A phenylalanine on a loop near the N-terminus is the most distinctive residue of this site on the acetyltransferase PA5475. The site also takes in several beta strands and a patch of charged side chains. The binder was a 65-residue minibinder, and a script chose its substitutions. Every structure and outcome below came from prediction, with no binding measured.

Target sequence: MSNVQNASRSSAFAAVEGDHWVESLDDGRHVLIRPLREEDRERERQFINRLSPATRHFRFLGEIKEASPALLDQLMDIDYQQSMAFVALVHEDGELREVGISRYAACCEEGQCECAVTIADDYQGLGLDAVLMRHLIDVARRNGFRQMYSVDSAANRAMRDLCCALGFVGQRDPDDSTQVIHRLAL

Starting binder: MTPAELVEKAREALKEFLAERGENYDDFAVFFEIIGVGEYATIDVYLKKINVDSERKEGRVQVPN

This is the structural model for those sequences.
């Protein structure tokens, strides 16, 4: 714990505690990971709108062409306990750009949460998905969840590889053979 | 002042802060998040020393807008 100082230049660099991390990607680049905040609404809109159609399809398992205001209202509705989200941010010359997000929300079954993770197309394959999911899993455990699951396209090889690496067990969705349900005991 | 100009002022301040403590800015991965702009810009600073597994210091700087 460091001392608090005033806003003057000489005292500006006090430590700030919280759920945030600077993480290394597999190619040596770094990202800032922190919880999603209300001020990220425009970052989230731009992130979703910049996803390729394939990546957007894997996230939403349906067709959306852009982030509607109603979708953003839903995505930004986080209480940090029954629902949680972590964003990955990078610098683009004085502005932060969202390049990934992991999230969970409590399901109707007690102790269960559903998760999703999405990585910007130009940041895929660098281990960012694993980093975001590890932070999410840790918080879900702290918040008392006993199982985390995701419903994913059977065609999503990257998600299968990620889930395998994280210890999820996959089972074909009995209600839709084009989907796999990945489950992790927390 | 543009967001890029604000960040550059914060970067210069961080370089001086680190140098006063015997540290080299180039040894760190650094992020600047502008959290408020008025008469002053308030900027959170996140940094991690490269090749160290532990999380390092964060700070906050205000610069004149």
């Amino acid at each position: 714990m460091s001392n608090v100082q005033n806003a003057s230049r000489s005292s500006a660099f006090a430590a700030v505690e919280g759920d945030h991390w600077v993480e290394s990607l597999d190619d040596g680049r770094h990202v800032l990971i922190r919880p999603l905040r209300e001020e990220d609404r425009e970052r989230e809109r731009q992130f979703i709108n910049r996803l390729s159609p394939a990546t957007r399809h894997f996230r939403f398992l349906g067709e959306i062409k852009e982030a509607s205001p109603a979708l953003l209202d839903q995505l930004m509705d986080i209480d940090y306990q029954q629902s949680m989200a972590f964003v990955a941010l990078v610098h683009e010359d004085g502005e932060l750009r969202e390049v990934g997000i992991s999230r969970y929300a409590a399901c109707c079954e007690e102790g269960q949460c559903e998760c999703a993770v999405t990585i910007a197309d130009d940041y895929q394959g660098l281990g960012l998905d694993a980093v975001l999911m590890r932070h999410l899993i840790d918080v879900a455990r702290r918040n008392g969840f006993r199982q985390m699951y995701s419903v994913d396209s059977a065609a999503n090889r990257a998600m299968r590889d990620l889930c395998c690496a994280l210890g999820f067990v996959g089972q074909r969705d009995p209600d839709d053979s084009t989907q796999v349900i990945h489950r992790l005991a927390l | 002042m543009t967001p890029a100009e604000l960040v550059e002022k914060a970067r210069e301040a961080l370089k001086e802060f680190l140098a006063e403590r015997g540290e080299n800015y180039d040894d760190f991965a650094v992020f600047f998040e502008i959290i408020g702009v008025g008469e002053y810009a308030t900027i959170d600073v996140y940094l991690k020393k490269i090749n160290v597994d532990s999380e390092r210091k964060e700070g906050r700087v205000q610069v004149p807008n």

In the starting model, the binder's Leu14, Phe17, Val45 and Val61 gathered around that phenylalanine, target Phe13. On the binder's first strand, Phe31 lay against the target's strands and Glu33 faced the charged patch. Each mutant was built on the current lead and compared with it, beginning with this design.

## G59Y

The predicted effect of G59Y was positive. Gly59, on the binder's third strand, had only grazed target Phe13 and Ala14, whereas tyrosine rested against both and reached Ala15. The ring probably supplied surface for this loop to settle on, which glycine could not offer. Contacts from binder Phe31 to target Val90 and from binder Gln62 to target Ala7 were lost, but the mutant became the current lead.

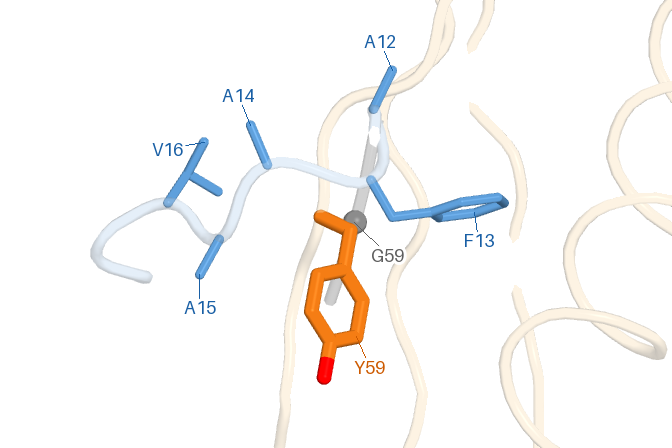
G59Y beside target residues Ala12 to Val16, with the old residue in gray, the new side chain in orange and the target's residues in blue. Only one of the repeated predictions is pictured each time, with dashes for its possible hydrogen bonds; some don't hold up in repeat predictions, and the text doesn't count them.

## E20A

E20A made no appreciable difference to the prediction, so the lead stayed as it was. Glu20, in the binder's first helix, had brushed target Ser10, and alanine had no consistent partner. Such a marginal contact apparently contributed little.

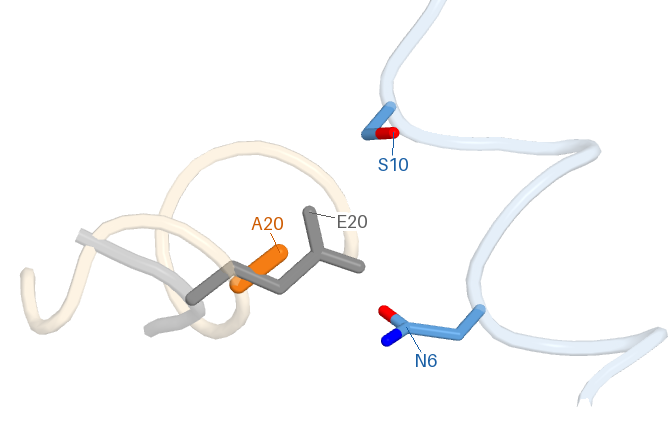
E20A with target Asn6 and Ser10.

## F31A

For F31A, the predicted effect was strongly negative. Binder Phe31 had nestled among target Val22, His30, Val31, Leu32 and His91, and with alanine the binder could no longer be placed reliably. A methyl group fills little of the space left by a phenyl ring, which suggests that Phe31 served as a hydrophobic anchor. It was retained.

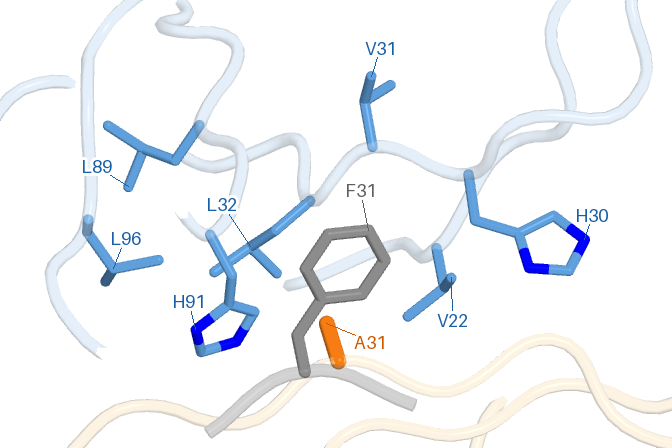
F31A among target Val22, His30, Val31, Leu32, Leu89, His91 and Leu96.

## F32H

F32H had a negative predicted effect and was dropped. Binder Phe32 had both leaned against target His91 and made a backbone hydrogen bond to it. Histidine preserved the bond but lost the packing, and binder Val7 also parted from target Gly94. The smaller, more polar ring seems to have covered this surface less well.

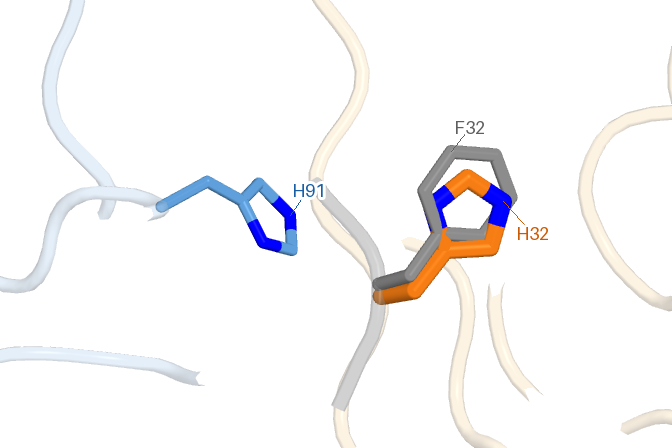
F32H next to target His91.

## Y40R

Y40R came out negative in the prediction and was not kept. Neither side chain at this position on the binder's second strand held a steady contact with the target, yet the binder shifted. Its Pro3, Val7 and Phe32 lost their packing against target Glu95, Gly94 and His91, respectively, while binder Lys48 gained a hydrogen bond to the backbone of target Val22. The cost was presumably indirect, through the altered seating.

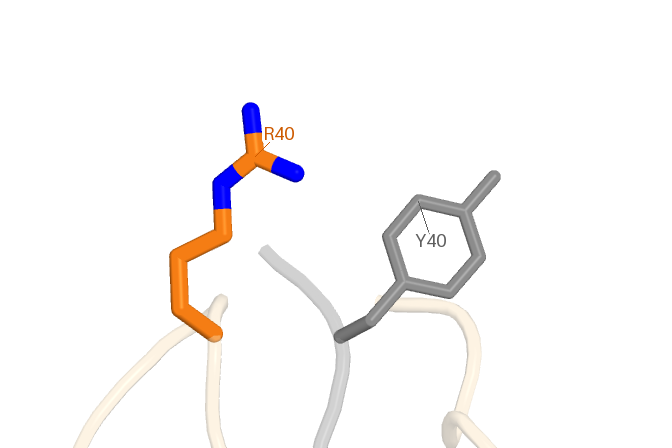
Y40R, with the old binder laid onto the new pose and no target residue near enough to draw.

## F17R

The predicted effect of F17R was neutral, and the lead kept phenylalanine. Both residues lay against target Phe13 from the binder's first helix, although the mutant lost the contact between binder Tyr59 and target Ala14. Arginine has a hydrocarbon stem and a flat charged tip that can each sit on an aromatic ring, which may explain the tolerance.

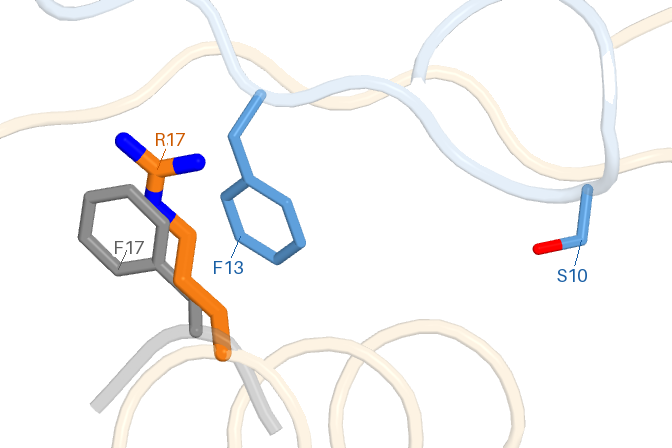
F17R with target Ser10 and Phe13.

## I34K

With I34K, the predicted effect was negative, so isoleucine stayed. Neither residue at this position on the binder's first strand engaged the target consistently, and the only contact lost was between binder Val7 and target Gly94. That hardly explains the result, though beta-branched isoleucine may support the strand better than lysine.

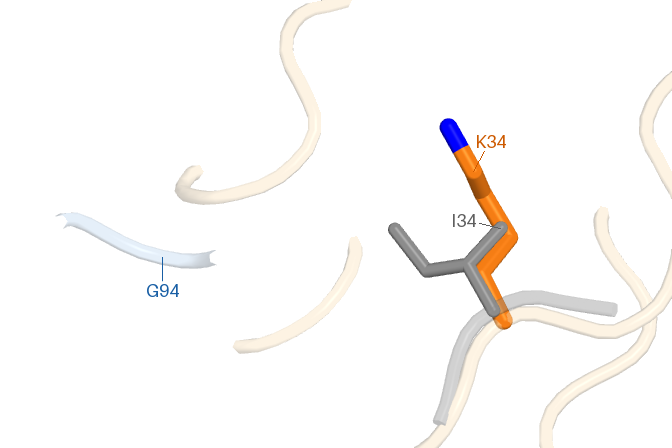
I34K near target Gly94.

## V61I

V61I left the prediction essentially unchanged and was not adopted. From the binder's third strand, isoleucine met target Phe13 as valine had, so the extra carbon seemed to fit without adding anything. Binder Val7 lost target Gly94 here too, which argues against that contact explaining the earlier setbacks.

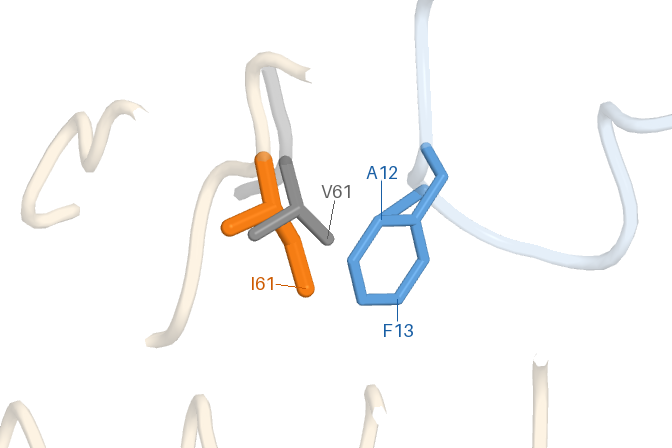
V61I beside target Ala12 and Phe13.

## R56T

R56T gave a positive predicted effect and became the current lead. Arg56, in a binder loop, had hydrogen bonded to the backbone of target Gly18 and His20 while lying along His20 and Trp21. Threonine instead sat against target Trp21 and Val22 and hydrogen bonded to the Val22 backbone. Binder Phe31 regained target Val90, while binder Val7 lost target Gly94.

Threonine offers a hydroxyl and a methyl on a short side chain. That plausibly suited a strand presenting both backbone polar groups and hydrophobic surface, with less flexibility to give up than arginine.

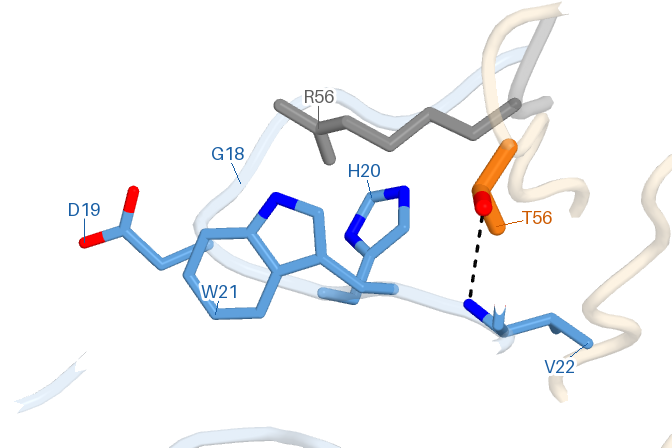
R56T along target residues Gly18 to Val22.

## L14R+F17Y

Together, L14R+F17Y had a negative predicted effect, and neither was carried forward. Binder Leu14 and Phe17 had both pressed against target Phe13, but their replacements found no lasting partner. The binder moved, separating its Ala13 from target Phe13, its Glu33 from target Arg43, and its Glu58 backbone from that of target Val16. More polar side chains probably disrupted the hydrophobic cluster around Phe13, although the blame cannot be divided between them.

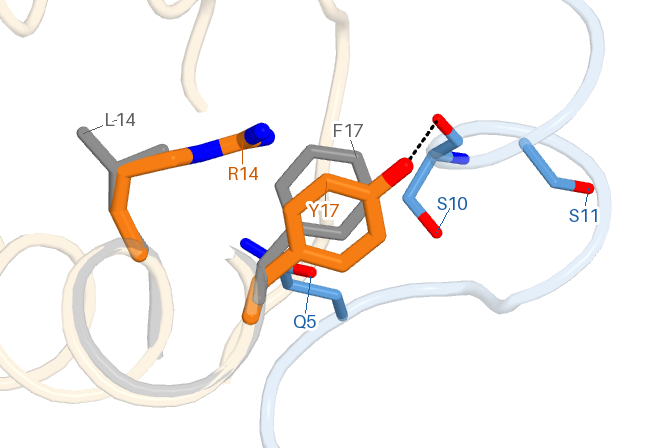
L14R+F17Y, with the old binder laid onto the new pose and target Gln5, Ser10 and Ser11 drawn.

## E58K

The charge reversal E58K was positive in its predicted effect and joined the lead. On the binder's third strand, lysine kept glutamate's backbone hydrogen bond with target Val16 and its packing against Val16 and His20. It gave up a hydrogen bond to His20 and brought a positive charge near target Arg37. Both changes would ordinarily look unfavorable, so the contacts do not account for the gain.

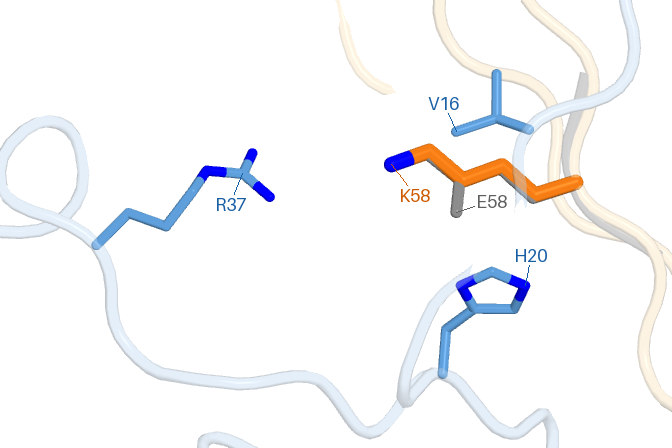
E58K with target Val16, His20 and Arg37.

## E33L

E33L produced a large negative predicted effect and was rejected. Binder Glu33 had formed salt bridges with target Arg34, Arg37 and Arg43, while touching Leu96 and sitting near the like charge of Asp40. Leucine retained only the Leu96 contact. Pairing with the arginines was apparently worth far more than relief from the neighboring acid.

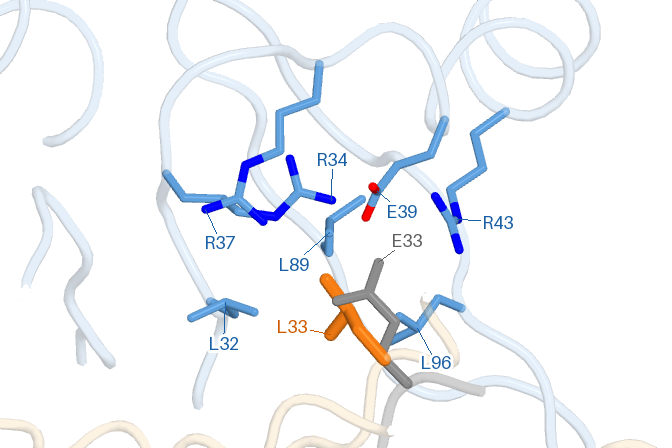
E33L amid target residues including Arg34, Arg37, Glu39, Arg43 and Leu96.

## R60E

Predicted binding was about the same with R60E, and the lead kept arginine. Either residue on the binder's third strand made a backbone-to-backbone hydrogen bond with target Ala14. That bond does not use the side chain, which is probably why even an opposite charge was tolerated.

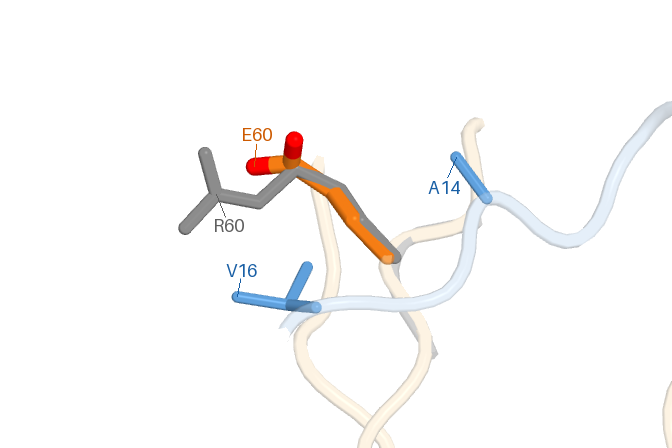
R60E beside target Ala14 and Val16.

## F28Y

F28Y was neutral in the prediction and was not taken up. Neither ring at this position on the binder's first strand made regular contact with the target, so the added hydroxyl presumably had nothing to offer the interface.

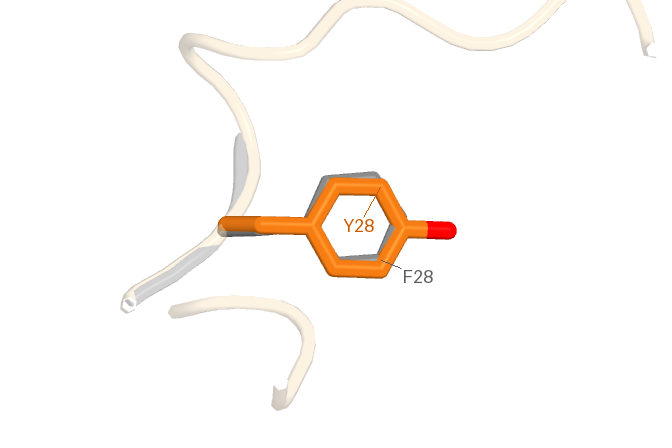
F28Y, with no target residue close enough to be shown.

## L14K+I50V

The predicted effect of L14K+I50V was sharply negative, and the pair was discarded. Binder Lys14 lost the contact that leucine had made with target Phe13, the pose changed, and binder Tyr59 came away from target Ala14. At binder loop position 50, valine skimmed target His30 just as isoleucine had. Placing a charge in the cluster around Phe13 looks the likelier cause, but neither substitution was tested alone.

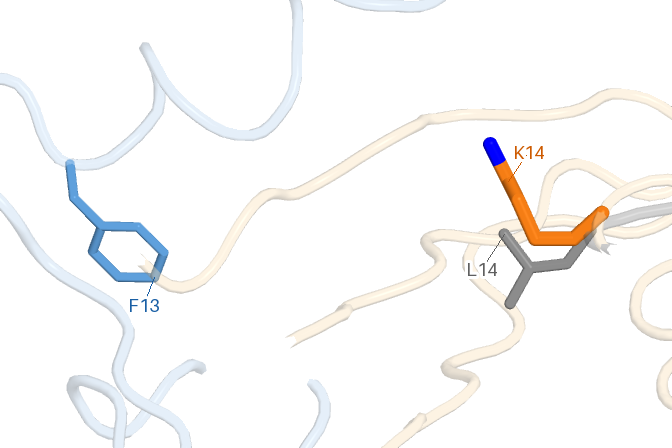
The L14K substitution with target Phe13.

## K58L

K58L had no clear predicted effect, so lysine remained. Leucine preserved the backbone bond to target Val16 and the packing against Val16 and His20, while removing the positive charge near Arg37. Binder Thr56 also gained a backbone hydrogen bond to target His20. Since leucine matched lysine and lysine beat glutamate, the earlier gain may have come from removing the acid, with no need for a positive charge.

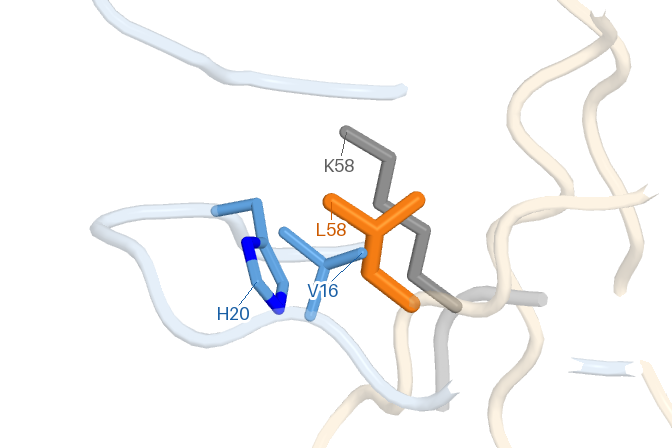
K58L against target Val16 and His20.

## Y46F+L47F

For Y46F+L47F the predicted effect was positive, and both entered the lead. On the binder's second strand, Phe46 lay against target His20 and Leu32 as tyrosine had, while Phe47 made glancing contact with target Val22 where leucine had no steady partner.

Elsewhere, binder Ile50 settled onto target His30, and binder Lys58 hydrogen bonded to the backbone of target Gly18. Binder Phe31 lost target Val90, and binder Glu33 lost its salt bridge to target Arg43, now sitting near Glu39 instead of Asp40. The benefit may reflect small adjustments across the interface, and it cannot be assigned to either substitution.

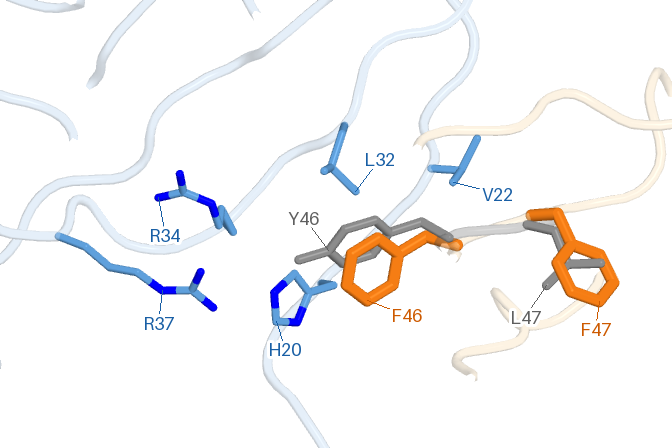
Y46F+L47F with target His20, Val22, Leu32, Arg34 and Arg37.

## E33R

E33R had a strongly negative predicted effect and was set aside. Binder Glu33 had been salt bridged to target Arg34 and Arg37, and with arginine no dependable arrangement of the complex emerged. Repulsion from those arginines is a reasonable inference. Since uncharged leucine also did badly, losing the acid was probably damaging in itself.

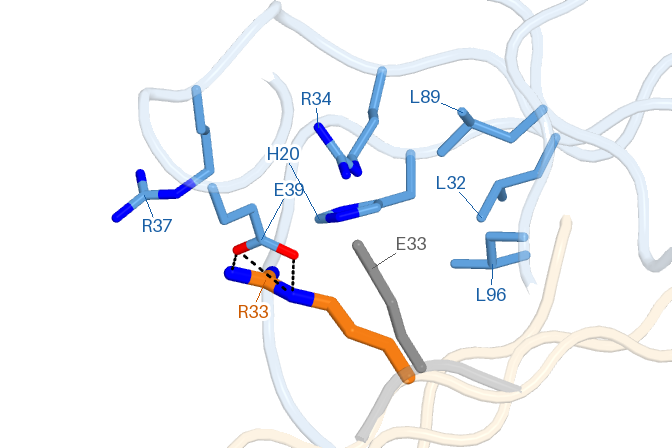
E33R among target residues including Leu32, Arg34, Arg37, Glu39 and Leu96.

## The overall best and what the target favors

The best design in the series carried G59Y+R56T+E58K+Y46F+L47F. Its predicted binding ranked far above that of the start, and its interface was modelled with confidence.

Final binder: MTPAELVEKAREALKEFLAERGENYDDFAVFFEIIGVGEYATIDVFFKKINVDSETKKYRVQVPN

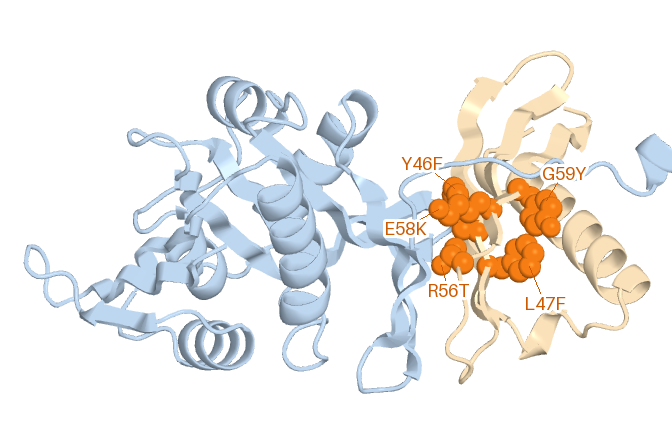
The whole final complex, with the target in pale blue, the binder in pale orange and the side chains that differ from the start as orange spheres.

Above all, the predictions favor a binder whose first strand presents a large hydrophobic ring at position 31, facing target Val22, His30 to Leu32 and His91, and an acid at 33, facing target Arg34 and Arg37. Between them, phenylalanine is preferred to histidine at binder position 32. Around target Phe13, they favor a largely hydrophobic cluster of binder residues: leucine at 14, tyrosine at 59, valine or isoleucine at 61, and phenylalanine at 17, where arginine is also tolerated.

Along target Val16 to Val22, the preferred binder residues are threonine at 56, lysine or leucine over glutamate at 58, and phenylalanines at 46 and 47, judged only as a pair. Binder positions 20, 28 and 60 appear indifferent to the alternatives tried.

The predictions argue against shrinking binder Phe31, removing or reversing the charge of Glu33 and, on the evidence of paired substitutions, putting a positive charge at 14. They also disfavor lysine at 34 and arginine at 40, even though neither binder position holds a steady contact with the target.